A patch of helices and loops that mixes greasy side chains with charged ones and with glycines, which leave the backbone exposed, asks a binder to cover nonpolar surface without stranding the polar groups beside it. That was the problem posed by this site on KdpE, a transcriptional regulatory protein of Mycobacterium tuberculosis. Every structure and outcome here was computed, and none was measured.

The target sequence: MTLVLVIDDEPQILRALRINLTVRGYQVITASTGAGALRAAAEHPPDVVILDLGLPDMSGIDVLGGLRGWLTAPVIVLSARTDSSDKVQALDAGADDYVTKPFGMDEFLARLRAAVRRNTAAAELEQPVIETDSFTVDLAGKKVIKDGAEVHLTPTEWGMLEMLARNRGKLVGRGELLKEVWGPAYATETHYLRVYLAQLRRKLEDDPSHPKHLLTESGMGYRFEA

The starting nanobody, numbered sequentially like the target and not by an antibody scheme: ELQLVESGGGLVQAGGSLTVSCAASGDISAYNILGWSRQAPGKERELVAEIFIGGSTKYADTVKGRFTISRDNAKNTLYLQMNSLKPEDTAMYYCAAEQFRPGRATEHWGQGTQVTVSG

The two are predicted to dock like this:
């Protein structure tokens, strides 16, 4: 049973999401403040978070930062903000997706299913450990070790790394990667690939500006080299 | 354990200014909420000001416009600048830090510093 934490100070949004998610078999908890959300998540670790950036006590970016100190579950940001810089800021802070208000419920639920699918697929891995000069990928454990310590990856960062690592030595095309990590609705959202690759390089490569393992093949796609 | 030590309290005339400081023994940049609370004799502790991990701030209505919370992450120090002080601001001022994690609620308090406003 998938537990969803919905964080929004608008009662109408909370009610609409609770109703639509409950009918589809999700368990739902809600928070109307940032501090309340952080406490609720810690008490009942969610499988997915829906996060509004506009909260009365703190910014949603602050909540996201607090959650990412320990939470690996996917986070979908809801926001009335439409600027591309706001979207990049949320994704850089660890969000897995960004949905602009107002939104269609069917489209939102499709994005939610994609986020849940990525998280579930990673948990069902039986693949071996993959070692590189810089870091070690444990596909079965859904974790990465660098310099003797576990490196925190968001579910989307993990999903991208997993897809590349399972196909190590092979070119993975942009469209294929988007479809497998984010789902079919995301086939044209190529900016996600650039953002998440940069984040992975920053976390895992010894020199992110001269990557040895997480490689771009210009005009074609991406490659993982062990 | 994070240790918090307040300083800078003292006696000040009404209308005056005072800065209290809170020195932390560890990295305050990792905490979700840093704040100042106060307790006057015979009253319950009340929140005065908060600063959140991303830099946004919140103030009690009774101090808004007169008090400013700030932090210096490099020095692991939290500040409260108090201006236009009133006798009603007389209290023990406590520094606090809060972080939320599963299986562990972490809330740290200092021992407080006394602020007394005369006149």
């Amino acid at each position: 049973m998938t537990l969803v934490l919905v964080i929004d100070d608008e009662p109408q949004i909370l009610r609409a999401l609770r109703i639509n998610l409950t009918v589809r078999g999700y368990q739902v908890i809600t928070a109307s403040t940032g501090a309340g959300a952080l406490r609720a998540a810690a008490e009942h670790p969610p499988d997915v978070v829906i996060l509004d950036l506009g909260l009365p006590d703190m910014s949603g970016i602050d909540v996201l930062g607090g959650l990412r100190g320990w939470l690996t579950a996917p986070v979908i940001v809801l926001s009335a903000r439409t600027d591309s810089s706001d979207k990049v800021q949320a994704l850089d802070a660890g969000a897995d997706d960004y949905v602009t208000k107002p939104f269609g419920m069917d489209e939102f639920l499709a994005r939610l299913r994609a986020a849940v699918r990525r998280n579930t697929a990673a948990a069902e891995l039986e693949q071996p450990v993959i070692e590189t000069d810089s870091f070690t990928v444990d596909l079965a454990g859904k974790k990465v070790i660098k310099d003797g310590a576990e490196v925190h990856l968001t579910p989307t960062e993990w999903g991208m790394l997993e897809m590349l690592a399972r196909n190590r030595g092979k070119l993975v095309g942009r469209g294929e990667l988007l479809k497998e990590v984010w789902g079919p609705a995301y086939a044209t959202e190529t900016h996600y690939l650039r953002v998440y690759l940069a984040q992975l390089r920053r976390k895992l490569e010894d020199d992110p500006s001269h990557p040895k393992h997480l490689l771009t093949e210009s005009g074609m796609g991406y490659r993982f080299e062990a | 354990e994070l240790q918090l030590v307040e300083s800078g309290g003292g006696l000040v005339q009404a209308g005056g200014s005072l800065t209290v400081s809170c020195a932390a023994s560890g990295d305050i940049s990792a905490y979700n909420i840093l704040g100042w609370s106060r307790q006057a004799p015979g009253k319950e502790r009340e929140l005065v000001a908060e600063i959140f991990i991303g830099g946004s701030t919140k103030y009690a209505d009774t101090v808004k416009g007169r008090f400013t919370i700030s932090r210096d992450n490099a020095k692991n120090t939290l500040y409260l600048q108090m201006n236009s002080l009133k006798p009603e601001d007389t209290a023990m001022y406590y520094c606090a830090a809060e972080q939320f994690r599963p299986g562990r609620a972490t809330e740290h308090w200092g021992q407080g510093t006394q602020v007394t406003v005369s006149g």

In the starting model, the binder's CDR1 laid Asn32 against target Leu38 and Ile33 against target Met58. In CDR2, Phe52 covered target Asp57 and Met58, while Ile53, Gly54 and Ser56 gathered around target Asp62. CDR3 paired Glu98 with target Arg39 and spread Phe100, Arg101 and Pro102 over target Leu38, Arg39, Pro45, Gly69 and Trp70. This was the first baseline, meaning the best design so far, on which each change was made.

The first step, p.Glu98Tyr, left the design level with the baseline by the score. The glutamate had formed a salt bridge with target Arg39, whereas the tyrosine found no stable partner. Binder Ile33 gained target Ala35, while binder Ile53 and Pro102 let go of target Asp62 and Pro45, respectively. The salt bridge seemed to be worth little, as is common for ion pairs near solvent, but the change was not kept.

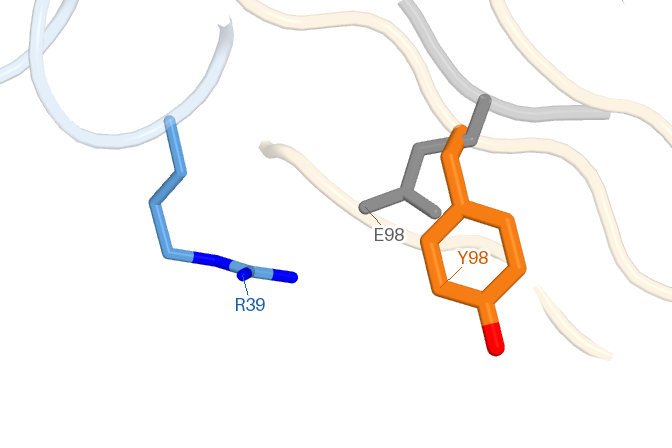
The p.Glu98Tyr change beside target Arg39, with the old side chain in gray, the new one in orange and the target in blue. Dashes in these pictures mark polar contacts in a single prediction; the text counts only contacts that most of the models share.

With p.Phe52Met, the score was again about the same. Methionine covered target Asp57 and Met58 as the ring had, suggesting that either hydrophobic side chain could serve. The binder shifted, bringing its Glu1 to target Glu189 and Tyr192 and its Ala30 to target Pro184, but breaking the hydrogen bond from its Phe100 backbone to target Trp70. Phenylalanine stayed.

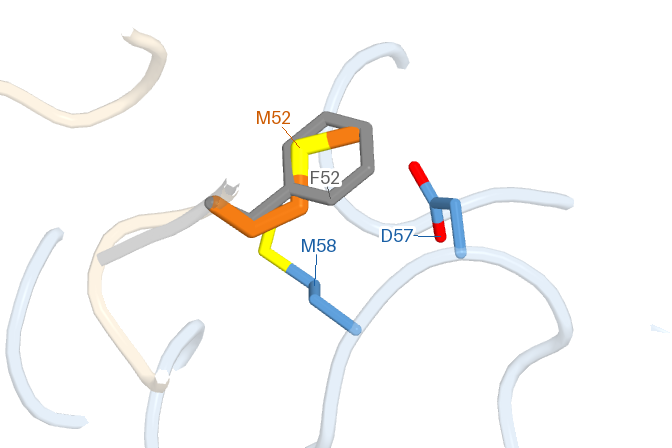
The p.Phe52Met change with target Asp57 and Met58, the old binder overlaid on the new pose.

The change p.Gly54Arg was far inferior by the score. The glycine backbone had hydrogen-bonded to target Asp62, and with arginine there the binder could no longer be placed reliably. A nearby aspartate might seem to invite a positive charge, but this long side chain may not have fitted the local geometry.

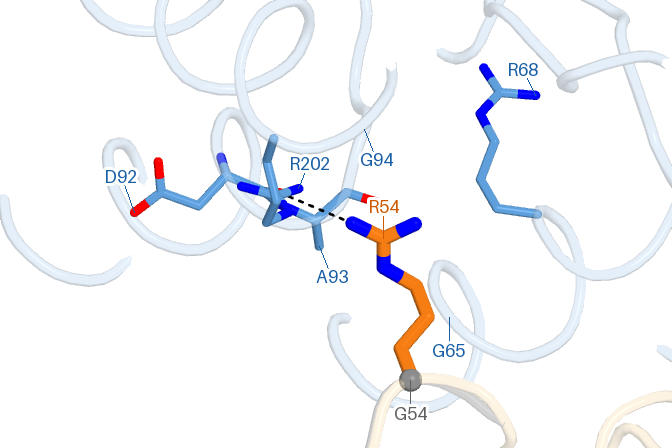
The p.Gly54Arg change with target Gly65, Arg68, Asp92 and Arg202, the old binder overlaid on the new pose.

Next came p.Tyr31Ala + p.Phe100Val + p.Ala105Ile, which was also far inferior to the baseline. Of the three original residues, only Phe100 had engaged the target steadily, lying against Leu38 and Arg39 and bonding through its backbone to Trp70. The variant had no dependable binding mode. A valine too short to replace the ring was a plausible cause, although this step did not separate the changes.

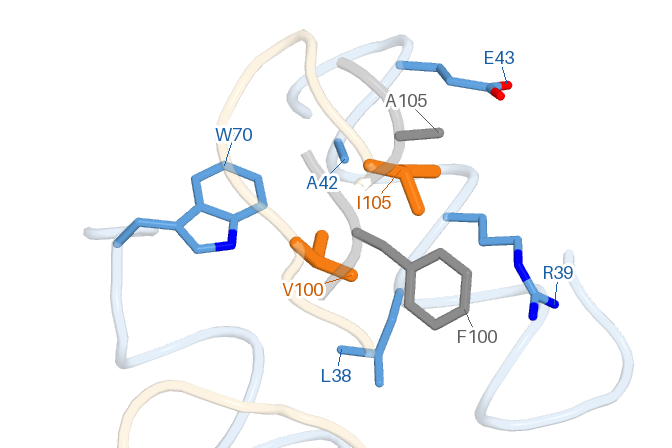
The p.Phe100Val + p.Ala105Ile changes with target Leu38, Arg39, Ala42, Glu43 and Trp70, the old binder overlaid on the new pose.

The score was essentially unmoved by p.Arg101Gln. Arginine had rested on target Gly69 and Trp70 and hydrogen-bonded to the Gly69 backbone. Glutamine only grazed target Ala42 and Trp70, and the backbone bond from binder Phe100 to Trp70 disappeared as well. Those hydrogen bonds apparently counted for little, and the baseline kept its arginine.

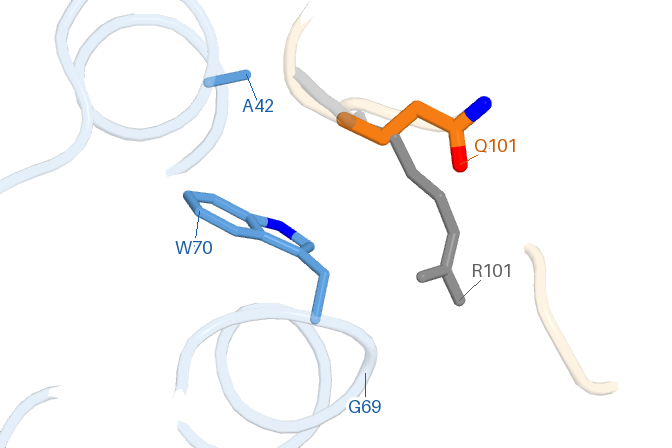
The p.Arg101Gln change near target Ala42, Gly69 and Trp70.

The pair p.Asn32His + p.Ile53Leu was superior by the score and became the baseline. Histidine sat against target Leu38 as asparagine had, while leucine traded isoleucine's packing on target Asp62 for glancing contact with Asp62, Gly65 and Gly66. An imidazole offers a broader face than an amide, but the contacts did not explain the gain or assign it to either change.

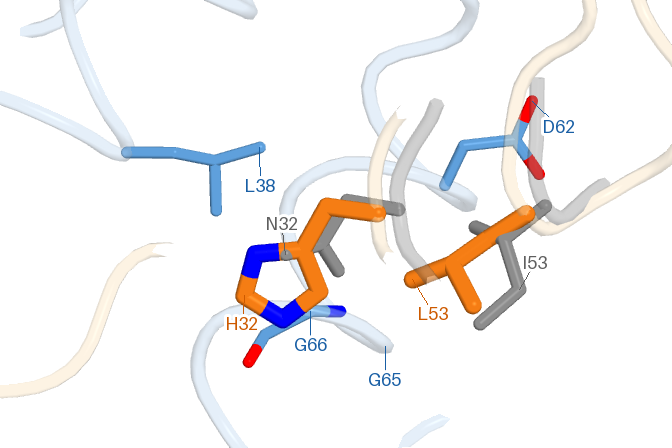
The p.Asn32His + p.Ile53Leu changes among target Leu38, Asp62, Gly65 and Gly66.

From there, p.Leu53Lys + p.Phe100Tyr gave a far inferior design by the score. Leu53 had brushed target Asp62, Gly65 and Gly66, and Phe100 had covered target Leu38 and Arg39, but the variant settled into no trustworthy position. Holding a lysine charge against a glycine-rich helix face could be costly, as could burying a new hydroxyl, and this step alone could not distinguish the two.

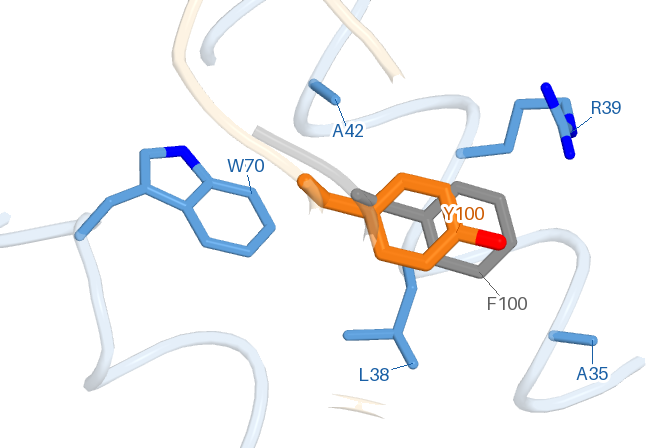
The p.Phe100Tyr change with target Ala35, Leu38, Arg39, Ala42 and Trp70.

The step p.Gly54Phe + p.Lys58Asn likewise came out far inferior. Gly54 had supplied its backbone hydrogen bond to target Asp62, Lys58 had had no steady partner, and the new complex was too uncertain to interpret. Suspicion fell more naturally on position 54, where a rigid ring might crowd the target helix, though the asparagine could not be cleared.

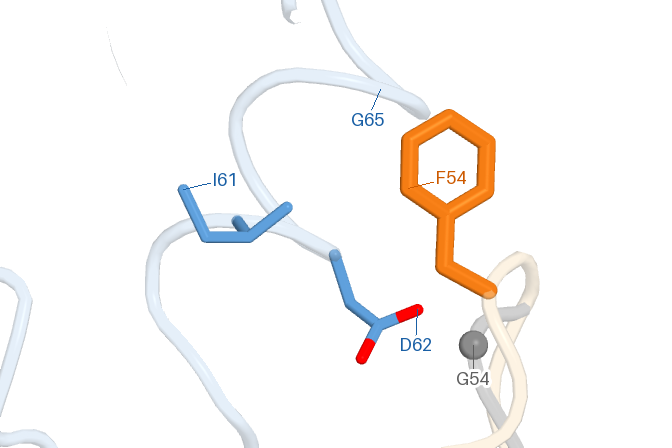
The p.Gly54Phe change beside target Ile61, Asp62 and Gly65.

Combining p.Gly54Leu + p.Glu98Lys + p.Arg104Leu made the design slightly superior by the score, and all three were carried forward. Leu54 preserved the backbone bond to target Asp62 and added packing against Ile61 and Asp62. Lys98 gave up the salt bridge to target Arg39, and position 104 made no steady contact before or after. Meanwhile, binder Phe52 exchanged target Asp57 for Asp62, and binder Lys58 gained a hydrogen bond to the backbone of target Pro56. Position 54 could therefore accept a side chain, perhaps because leucine is uncharged and smaller than arginine or phenylalanine, but the small gain belonged to the three changes together.

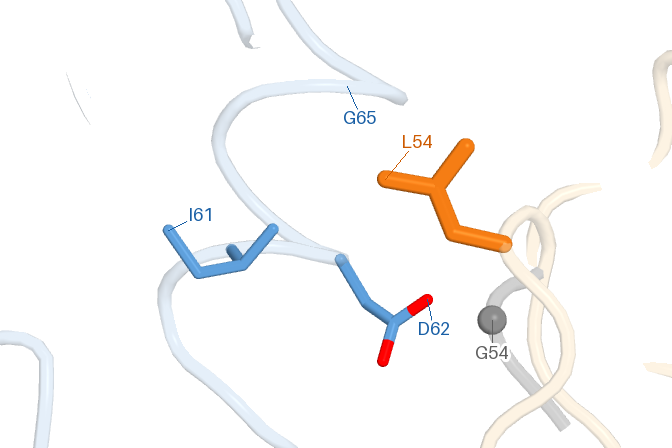
The p.Gly54Leu change beside target Ile61, Asp62 and Gly65.

Against this baseline, p.Tyr31Ala + p.Lys58Asn was inferior by the score. Neither residue at position 31 held on to the target. Asn58 bonded to the backbone of target Asp57 in place of Pro56, and binder Leu54 lost both its hydrogen bond and its packing with target Asp62. The shorter side chain at 58 may have drawn CDR2 out of register, although an indirect effect of removing the tyrosine remained possible.

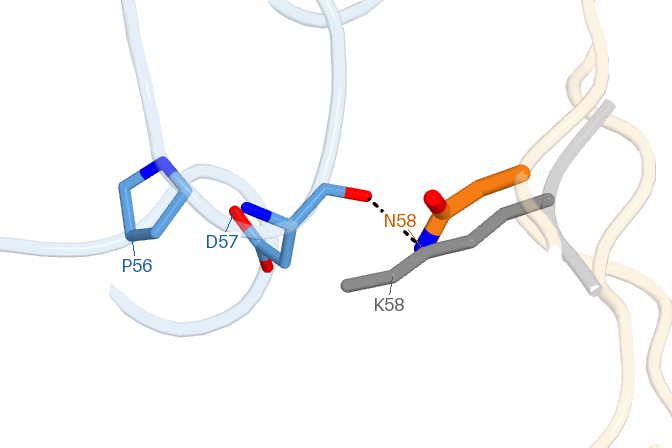
The p.Lys58Asn change with target Pro56 and Asp57.

On its own, p.Pro102Asp proved far inferior to the baseline. Proline had nestled against target Ala42, Pro45 and Trp70, and with aspartate no convincing complex emerged. A carboxylate would pay heavily to shed its water in that nonpolar corner, and the loop may also have missed the stiffness of proline.

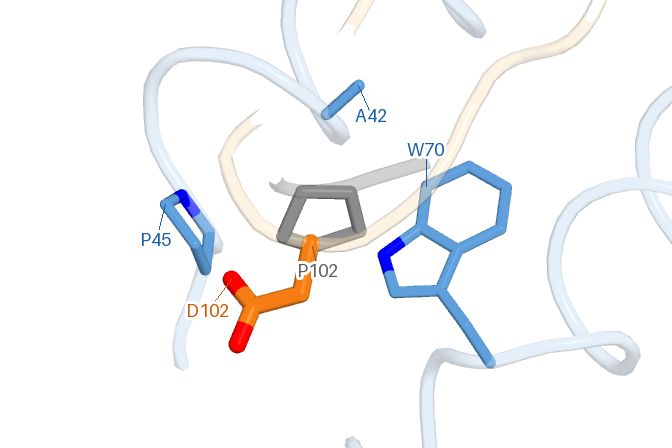
The p.Pro102Asp change among target Ala42, Pro45 and Trp70.

The score also placed p.Phe100Gln + p.Pro102Tyr as far inferior. This step removed both the ring on target Leu38 and Arg39 and the proline on target Ala42, Pro45 and Trp70, leaving the binder's position in doubt. Glutamine may have been too polar for the first patch, tyrosine too large for the second, or both.

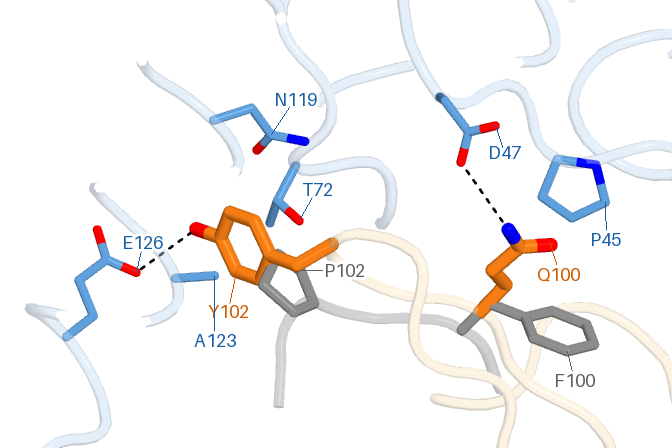
The p.Phe100Gln + p.Pro102Tyr changes with target Pro45, Asp47, Thr72, Asn119, Ala123 and Glu126, the old binder overlaid on the new pose.

Tried alone, p.Ala105Ile was superior by the score and entered the baseline. Alanine had made no lasting contact, whereas isoleucine reached target Ala42 and Glu43, presumably extending the nonpolar surface covered by CDR3. This suggested that the earlier failure of a combination containing Ile105 had owed more to its companions, Ala31 and Val100.

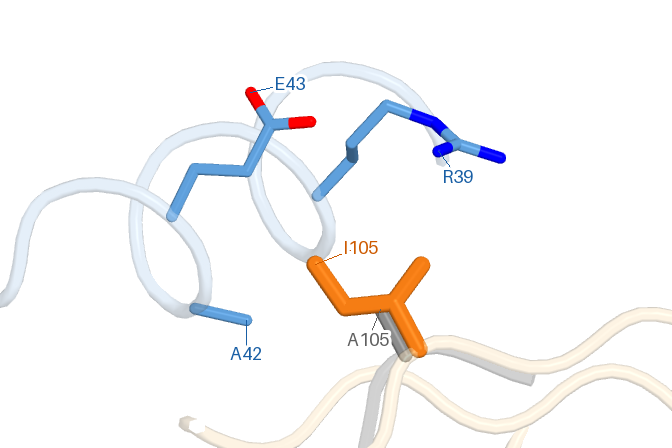
The p.Ala105Ile change near target Arg39, Ala42 and Glu43.

With p.Phe100Tyr + p.Arg101Trp, the design was again superior by the score, and both changes were kept. Tyr100 held the contacts with target Leu38 and Arg39, while Trp101 covered target Gly69 and Trp70, where arginine had by then touched only Trp70. The binder shifted, its Leu54 moving from target Ile61 to Gly65 and its Pro102 leaving target Pro45. A flat indole suits the exposed backbone at a glycine, which might explain the gain, though neither change was isolated. Tyrosine's acceptability here also pointed to Lys53 as the likelier culprit in their earlier pairing.

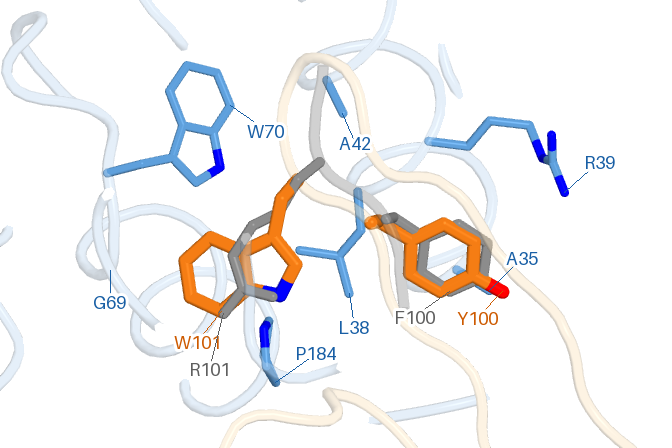
The p.Phe100Tyr + p.Arg101Trp changes with target Leu38, Arg39, Gly69, Trp70 and other nearby residues, the old binder overlaid on the new pose.

That design was the best overall, far superior to the start by the score and with a confidently predicted interface. It carried p.Asn32His + p.Ile53Leu + p.Gly54Leu + p.Glu98Lys + p.Phe100Tyr + p.Arg101Trp + p.Arg104Leu + p.Ala105Ile.

Its sequence: ELQLVESGGGLVQAGGSLTVSCAASGDISAYHILGWSRQAPGKERELVAEIFLLGSTKYADTVKGRFTISRDNAKNTLYLQMNSLKPEDTAMYYCAAKQYWPGLITEHWGQGTQVTVSG

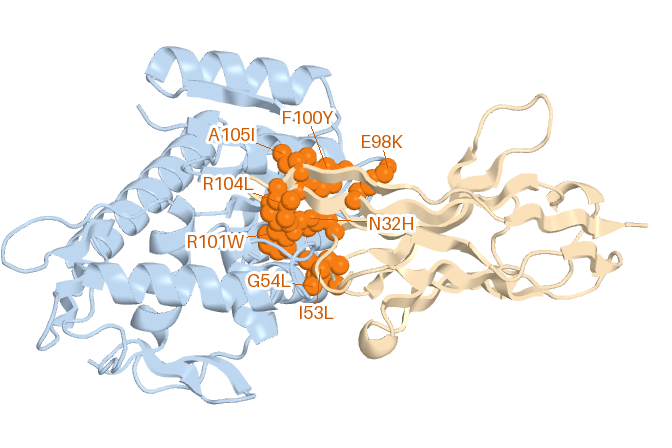
The whole final complex, with the target in pale blue, the binder in pale orange and the side chains that differ from the start as orange spheres.

For this target, the predictions favored a CDR3 that presented a largely nonpolar face: phenylalanine or tyrosine at 100 over target Leu38 and Arg39, proline at 102 against Ala42 and Trp70, and isoleucine at 105 on Ala42 and Glu43. Tryptophan at 101, over target Gly69 and Trp70, was favored in company with Tyr100. The other loops mixed packing with hydrogen bonds. In the final model, binder His32 lay on target Leu38 and bonded to the Gly66 backbone, hydrophobic Phe52 covered target Met58 and Asp62, and Leu54 met target Gly65. Binder Ser56 bonded to target Asp62, and the long Lys58 side chain reached the backbone of target Pro56.

The predictions disfavored arginine at binder position 54 and aspartate at 102 most clearly, since each was tested alone. Lysine at 53, phenylalanine at 54, asparagine at 58, alanine at 31, valine or glutamine at 100 and tyrosine at 102 were suspect only from combinations. The salt bridge to target Arg39 appeared dispensable, and overall the models favored well-fitted nonpolar and aromatic side chains over matching the target's charges.